The surface this binder covers on its target, a TIGR02647 family protein, is mostly loop, bordered by a few helical residues. It mixes charged, polar and hydrophobic side chains. The binder is a minibinder of 93 residues.

Target sequence: MSYTPELVAELEILVLFPLDSTKEGLKVHQTAAPTAIAAAKRLHAKGLIDQPDGGYLTSLGRDAAEQAQTLLTILTTATTKEAA

Starting binder sequence: SSKKLSKKERKEILEEILEEIEEYLEEGGDPDDFEPKASDKELDEVADAFVDYTYKNYPGKIPPIYQGPTALFRFIAKDKKLLKIFKEFVKQQ

Predicted complex (target, then binder):
């Protein structure tokens, strides 16, 4: 299995959710890129977010977003001088 | 529909947020730490209204994917041009 462009677009939205606050959600406005709009709809259909244009993470969505954020942090840190 | 803010309530909340932003900035506050006092429900509704206004009248000024609503008001506090647009929007309500 690999990260398809569709899965990558979904991960990009998941990492934008704030995880240090339960009061903030996300909004994907209708002027966003068509790929982002479609990815948000797929996340909603998968039960990861509670609205088709964002809203709040579900329990499963929070688990997924936490993993996505951790992975992004590790990969980003590994490309800094720290990893060399 | 049900439980939405009246036009008068919306204007009052918008005026309060604007006053909060201006006072916070005058005191030397960091826009990235600004926290509006209104409830999450109130902030959601007024943020949506302002975003719609701004997309219609000033396309490109607000990112199309944003954390809301507190993060939006931090962005407004940080960008002088967007704050001017927010003042304009509040006046028109």
């Amino acid at each position: 299995m690999s990260y398809t462009p569709e899965l990558v677009a979904e991960l990009e939205i998941l990492v934008l959710f704030p995880l240090d606050s339960t009061k903030e959600g996300l909004k994907v406005h209708q002027t966003a890129a068509p790929t982002a709009i479609a990815a948000a709809k797929r996340l909603h259909a998968k039960g990861l977010i509670d609205q088709p244009d964002g809203g709040y993470l579900t329990s499963l969505g929070r688990d997924a977003a936490e993993q996505a954020q951790t992975l992004l942090t590790i990969l980003t840190t590994a490309t800094t001088k720290e990893a060399a | 529909s049900s439980k939405k803010l009246s036009k008068k309530e919306r204007k009052e909340i918008l005026e309060e947020i604007l006053e909060e932003i201006e006072e916070y900035l005058e005191e030397g506050g960091d826009p990235d730490d600004f926290e509006p006092k209104a409830s999450d429900k109130e902030l959601d509704e007024v943020a949506d209204a302002f975003v719609d206004y701004t997309y219609k009248n000033y396309p490109g000024k607000i990112p199309p994917i944003y954390q809301g609503p507190t993060a939006l008001f931090r962005f407004i506090a940080k960008d002088k041009k967007l704050l001017k647009i927010f003042k304009e929007f509040v006046k028109q309500q």

All structures and binding outcomes here are computed, and none is measured in an experiment. Every mutation is in the binder, and target residues are identified as such. Each mutant is made from the running best, initially the starting design, and compared with it.

What happens with alanine in place of Leu14, glutamate in place of Pro64 and asparagine in place of Gln67?

Result: Predicted affinity is higher, and this mutant becomes the running best. The starting design has no reliable placement on the target, but now a binder loop lies along the target's loop. There, Glu64 forms a backbone-to-backbone hydrogen bond with target His29. It also rests against target Thr31 and Ala32, hydrogen bonding to the former and to the backbone of the latter. Asn67, in the same loop, hydrogen bonds to the backbone of target Leu16 and Gly25. Ala14, in the first helix, makes no lasting contact. Proline lacks a backbone NH, so replacing it may allow the loops to pair, though no mutation can take the credit alone.

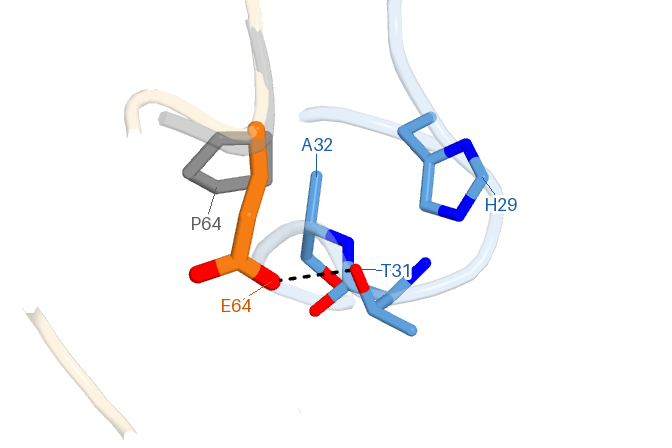
Glutamate (new side chain, orange) in place of Pro64 (old side chain, gray), with target His29, Thr31 and Ala32 in blue. Each close-up shows one of several predicted models, with close polar atoms joined by dashes; the text counts only contacts that most of the models share.

How does the binder fare with glutamate in place of Ile65 and proline in place of Tyr66?

Result: By the model, it is far less likely to bind, and no dependable complex emerges. In the running best, loop residue Ile65 nestles against target Leu26 and Val28, while Tyr66 lies against target Lys27 and pairs backbones with it. Glutamate would bring charge to a hydrophobic patch, and proline cannot donate a backbone hydrogen bond, so either could be responsible.

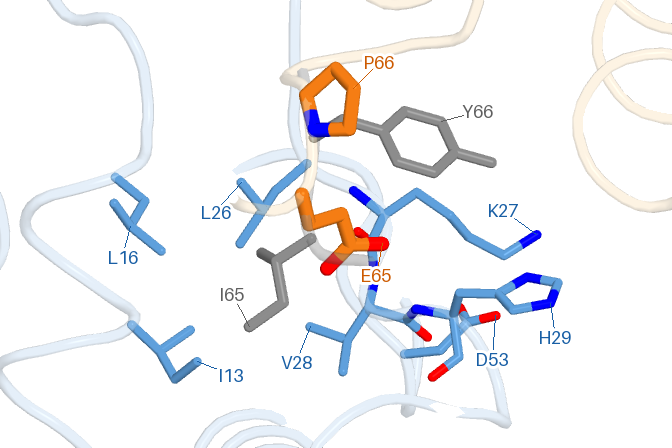
Glutamate in place of Ile65 and proline in place of Tyr66, overlaid on the earlier pose near target Leu26, Lys27 and Val28.

What about phenylalanine in place of Tyr55, aspartate in place of Glu64 and phenylalanine in place of Tyr66?

Result: Predicted affinity is lower, and the binder's placement becomes uncertain. Tyr55, in the second helix, and Glu64 both normally touch target Thr31, while Tyr66 meets target Lys27. The mutations only remove hydroxyls and shorten an acid, which suggests that polar tips or reach matter somewhere in this group.

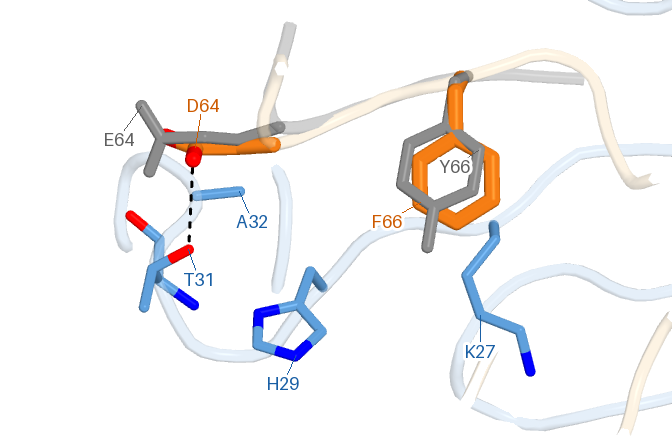
Aspartate in place of Glu64 and phenylalanine in place of Tyr66, with target Lys27, His29, Thr31 and Ala32.

What follows from glycine in place of Asp44 and leucine in place of Tyr66?

Result: The model finds binding much less likely and cannot settle on an arrangement. Glycine removes a second-helix salt bridge to target Lys27, and leucine removes the ring lying against that same lysine. Their separate costs are unknown.

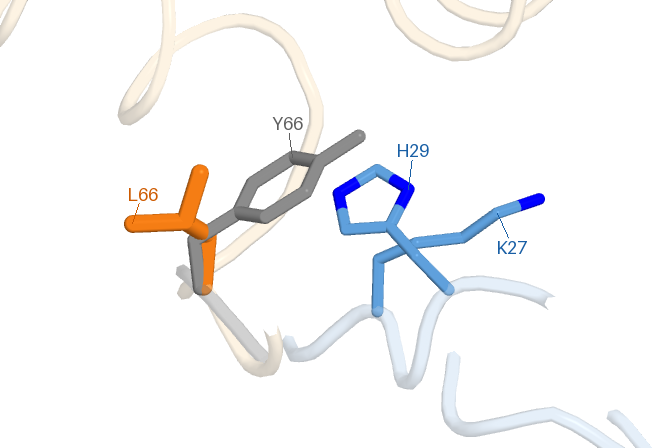
Leucine in place of Tyr66, beside target Lys27 and His29.

What is the effect of alanine in place of Asp52, phenylalanine in place of Tyr55 and proline in place of Gly68?

Result: This mutant has lower predicted affinity and no well-defined position. Alanine cannot reproduce the side-chain hydrogen bonding of Asp52, which reaches from the second helix to target His29 and Gln30. The ring beside target Thr31 loses its hydroxyl, and proline may strain the loop where Gly68 grazes target Gly25 and Lys27.

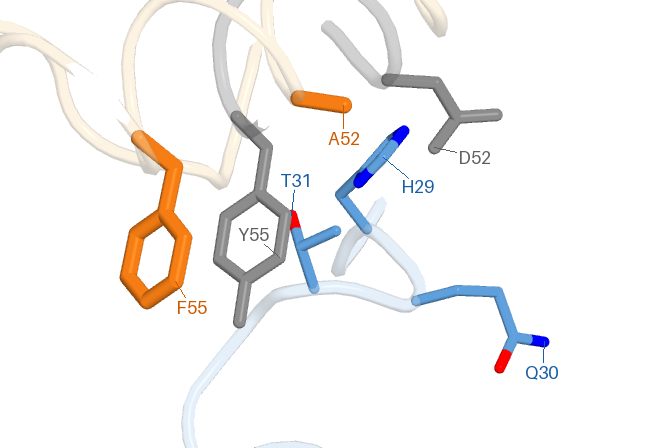
Alanine in place of Asp52 and phenylalanine in place of Tyr55, with target His29, Gln30 and Thr31.

What comes of arginine in place of Asp44, arginine in place of Tyr66 and leucine in place of Asn67?

Result: Predicted affinity is far lower, with no trustworthy docking. Asp44 and Tyr66 both contact target Lys27, which arginines could repel. Leucine also lacks the amide with which Asn67 can bond to the backbone of target Leu16 and Gly25.

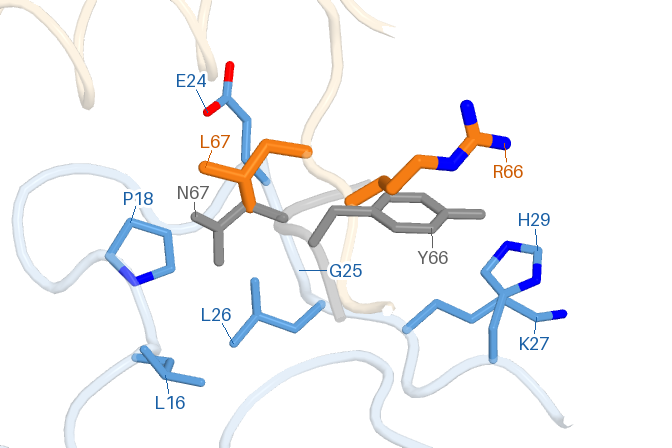
Leucine in place of Asn67 and arginine in place of Tyr66, near target Leu16, Gly25 and Lys27.

How does the design respond to glutamate in place of Asp52 and tryptophan in place of Tyr66?

Result: It is much less likely to bind, according to the model, which no longer places it reliably. Both mutations keep the chemical class but add size. The fit of Asp52 at target His29 and Gln30, or of Tyr66 at target Lys27, may leave little spare room.

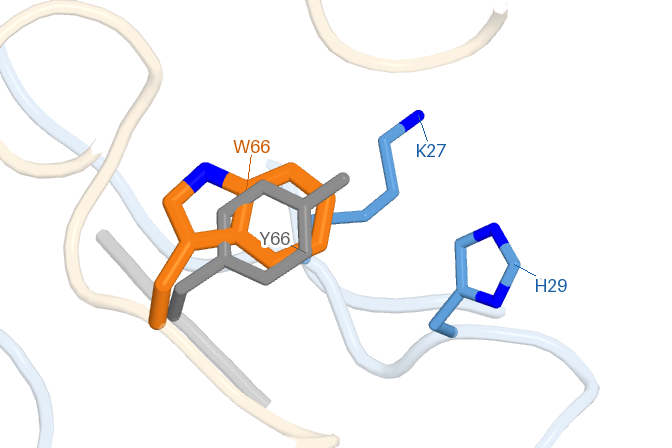
Tryptophan in place of Tyr66, with target Lys27 and His29.

What happens with valine in place of Asp52, serine in place of Tyr66 and serine in place of Thr70?

Result: Computed affinity is lower, and the complex is ill defined. Valine offers target His29 and Gln30 no polar side chain, and serine probably covers less of target Lys27 than a ring does. Thr70, in the third helix, has only a glancing contact with target Glu24 to lose.

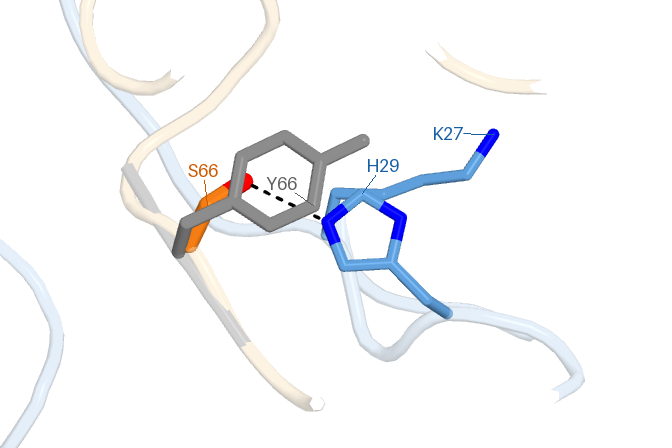
Serine in place of Tyr66, next to target Lys27 and His29.

What about leucine in place of Ile65, phenylalanine in place of Tyr66 and serine in place of Asn67?

Result: Binding is far less likely in the model, and no clear arrangement remains. These loop positions normally meet target Leu26 and Val28, target Lys27, and the backbone of target Leu16 and Gly25, respectively. Each replacement resembles the original, so the loop appears to depend on shape and reach as well as chemistry.

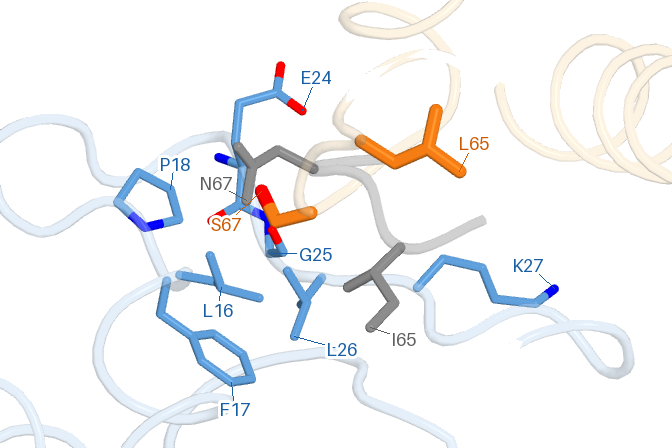
Leucine in place of Ile65 and serine in place of Asn67, overlaid on the earlier pose near target Leu16, Gly25 and Leu26.

What follows from glutamate in place of Asp44 and tryptophan in place of Glu64?

Result: Predicted affinity is much lower, and the binder's location is unresolved. The longer acid could alter the salt bridge to target Lys27. Tryptophan may be too bulky where Glu64 fits against target Thr31 and Ala32, and it has no carboxylate to accept hydrogen bonds.

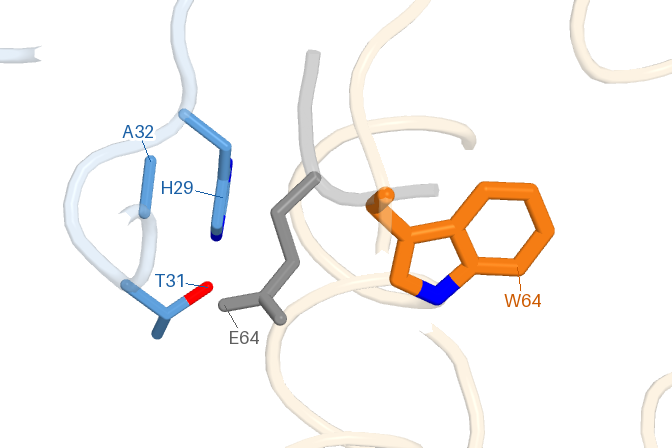
Tryptophan in place of Glu64, overlaid on the earlier pose with target His29, Thr31 and Ala32.

What does valine in place of Ile62 do?

Result: By the model, this mutant is more likely to bind, and it becomes the running best. Neither side chain at this loop position keeps in contact with the target, so the contacts do not explain the gain.

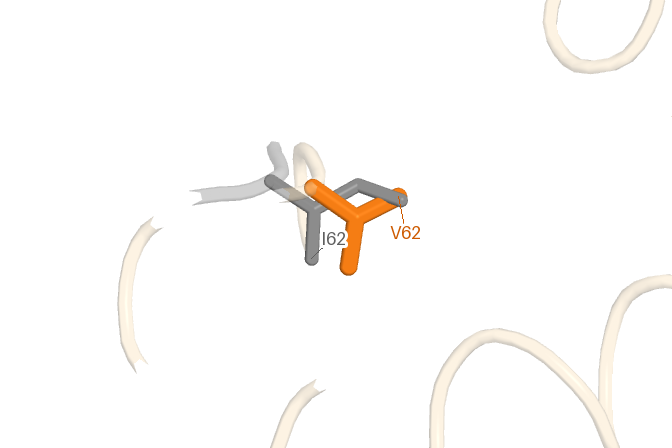
Valine in place of Ile62, with no target residue near enough to draw.

How does the binder fare with glutamate in place of Lys56 and glycine in place of Thr70?

Result: Its predicted affinity is lower. Position 56, in the second helix, has no persistent contact either way, and position 70 still brushes target Glu24. Elsewhere, Gly68 gains a backbone hydrogen bond with target Gly25, while Asp44 loses its salt bridge to target Lys27. This exchange gives no clear explanation.

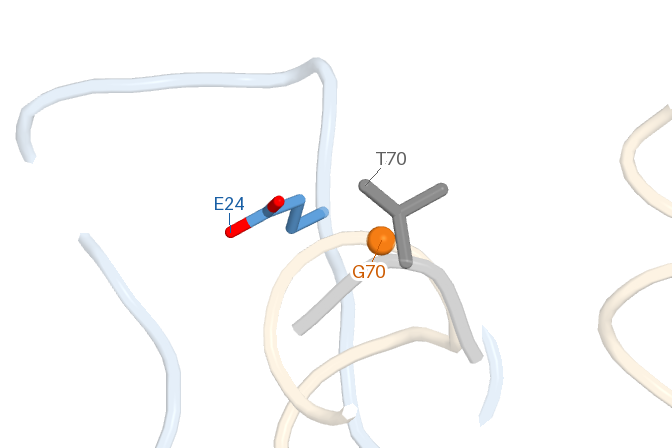
Glycine in place of Thr70, beside target Glu24.

What is the effect of lysine in place of Phe75?

Result: Predicted affinity is essentially unchanged, and the mutation is not kept. Neither residue at this third-helix position engages the target consistently.

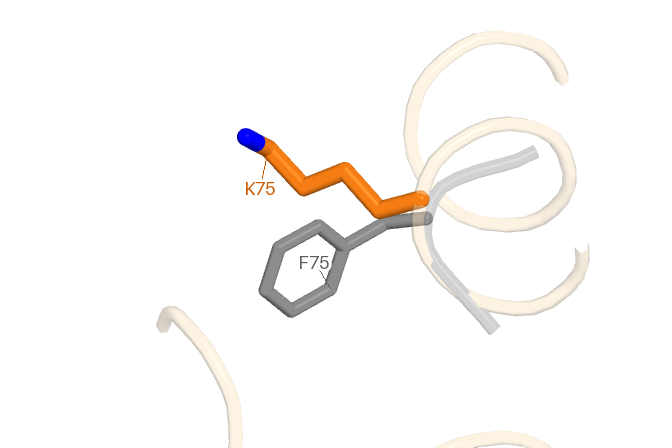
Lysine in place of Phe75, with no target residue close enough to show.

What comes of histidine in place of Asp48 and threonine in place of Ala71?

Result: The model rates binding far less likely and finds no convincing placement. Asp48, in the second helix, normally forms a salt bridge with target Lys27 and leans on target His29. Histidine gives up that negative charge, a plausible cause, although threonine also adds bulk where the third helix skims target Glu24.

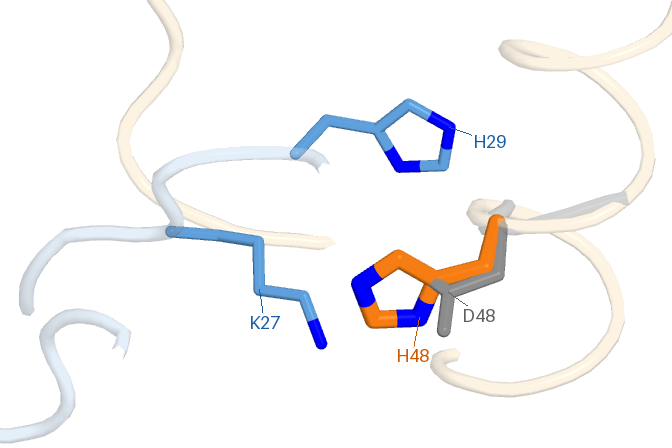
Histidine in place of Asp48, overlaid on the earlier pose with target Lys27 and His29.

What happens with glycine in place of Thr54 and lysine in place of Phe75?

Result: Predicted affinity is far higher, and both mutations pass into the running best. Neither position, in the second and third helices, holds a target contact before or after, so the contacts leave the gain unexplained. Lys75 alone makes little difference, which points to Gly54 or to the combination. The salt bridge from Asp44 to target Lys27 disappears here too, so it seems dispensable.

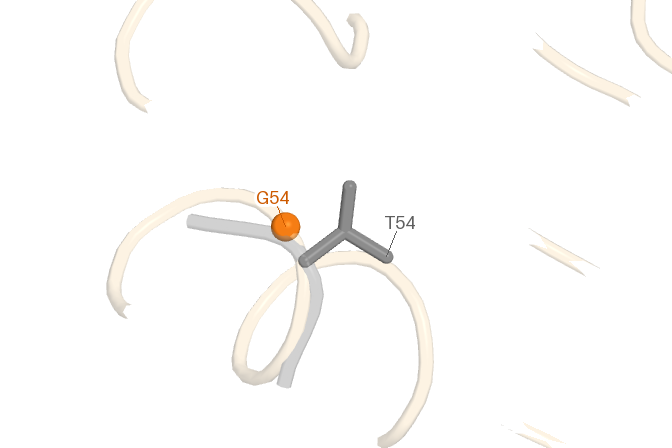
Glycine in place of Thr54, with no target residue within drawing range.

What about methionine in place of Glu64, valine in place of Ile65 and histidine in place of Tyr66?

Result: This mutant is much less likely to bind, by the model. The loop keeps its backbone bonds to target Lys27 and His29, and His66 still lies against the lysine. However, Met64 lacks the hydrogen bond to target Thr31, and Val65 touches target Leu26 and Val28 but misses target Ala32, which Ile65 now reaches. Asp48 and Asp52 also lose their contacts with target His29. Backbone pairing alone is apparently not enough.

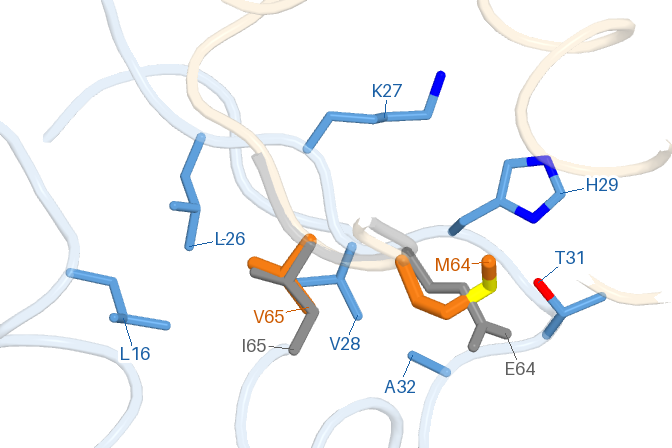
Methionine in place of Glu64 and valine in place of Ile65, near target Leu26, Val28, Thr31 and Ala32.

What follows from proline in place of Asp48, isoleucine in place of Glu64 and methionine in place of Arg74?

Result: Modelled affinity is far lower, and the docking becomes unreliable. The mutations remove the acid that pairs with target Lys27, the polar side chain beside target Thr31, and the third-helix arginine that forms a salt bridge with target Glu24. Any of these losses could contribute, as could distortion of the second helix by proline.

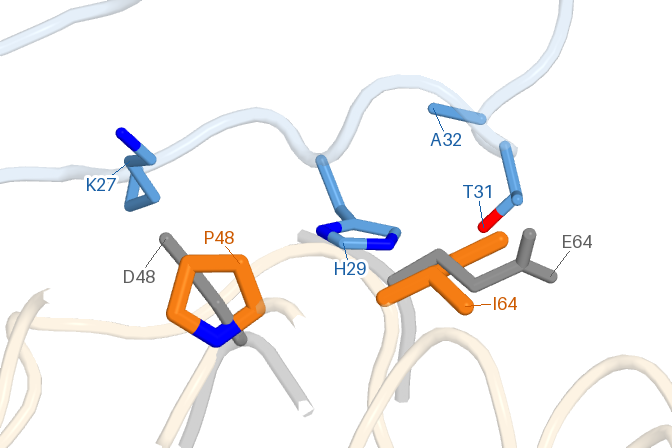
Isoleucine in place of Glu64 and proline in place of Asp48, with target Lys27, His29, Thr31 and Ala32.

What does proline in place of Asp52 do?

Result: It makes predicted affinity much lower. Asp52 hydrogen bonds to target His29, whereas Pro52 makes no sustained contact. The cost belongs to this one mutation, but it may reflect the missing bond, a disturbed second helix, or both.

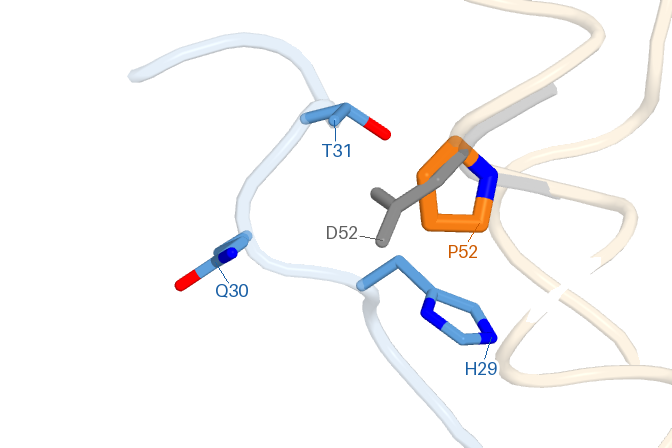
Proline in place of Asp52, with target His29, Gln30 and Thr31.

The best design overall is the mutant carrying Ala14, Gly54, Val62, Glu64, Asn67 and Lys75. Its predicted affinity is far higher than that of the starting design, and its interface is modelled with confidence.

Final binder sequence: SSKKLSKKERKEIAEEILEEIEEYLEEGGDPDDFEPKASDKELDEVADAFVDYGYKNYPGKVPEIYNGPTALFRKIAKDKKLLKIFKEFVKQQ

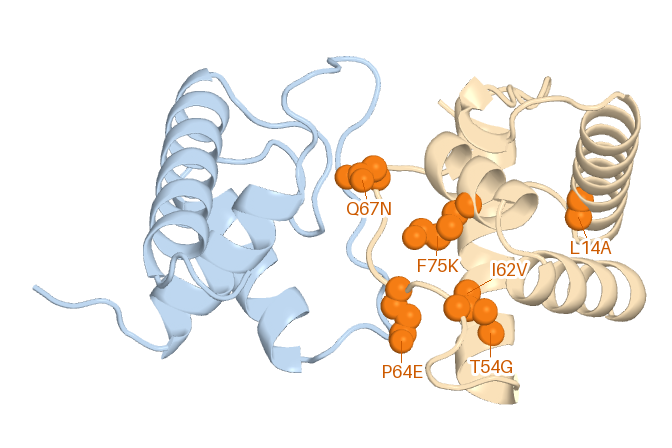
The whole final complex, with the target pale blue, the binder pale orange and side chains that differ from the start as orange spheres.

Against this target, the predictions favor a binder loop that pairs backbones with target Lys27 and His29 and adds closely fitting side chains. They prefer glutamate at 64 beside target Thr31 and Ala32, hydrophobic isoleucine at 65 against target Leu26, Val28 and Ala32, aromatic tyrosine at 66 along target Lys27, and asparagine at 67 to bond with the backbone of target Leu16 and Gly25.

The helices support this loop in the model. Acidic Asp48 pairs with target Lys27 and basic Arg74 with target Glu24. Asp52 hydrogen bonds to target His29, Val51 gives that histidine a nonpolar surface, and Tyr55 rests against target Thr31. Positions without direct contacts also deserve attention, given the predicted gains from Val62 and from Gly54 with Lys75.

The predictions disfavor proline at the contact positions, especially 52, along with removal of the charges at 48 and 74 and even conservative replacements across 64 to 67. Most of this evidence comes from combined mutations, so it supports preserving the set of contacts more firmly than it shows any one side chain to be irreplaceable.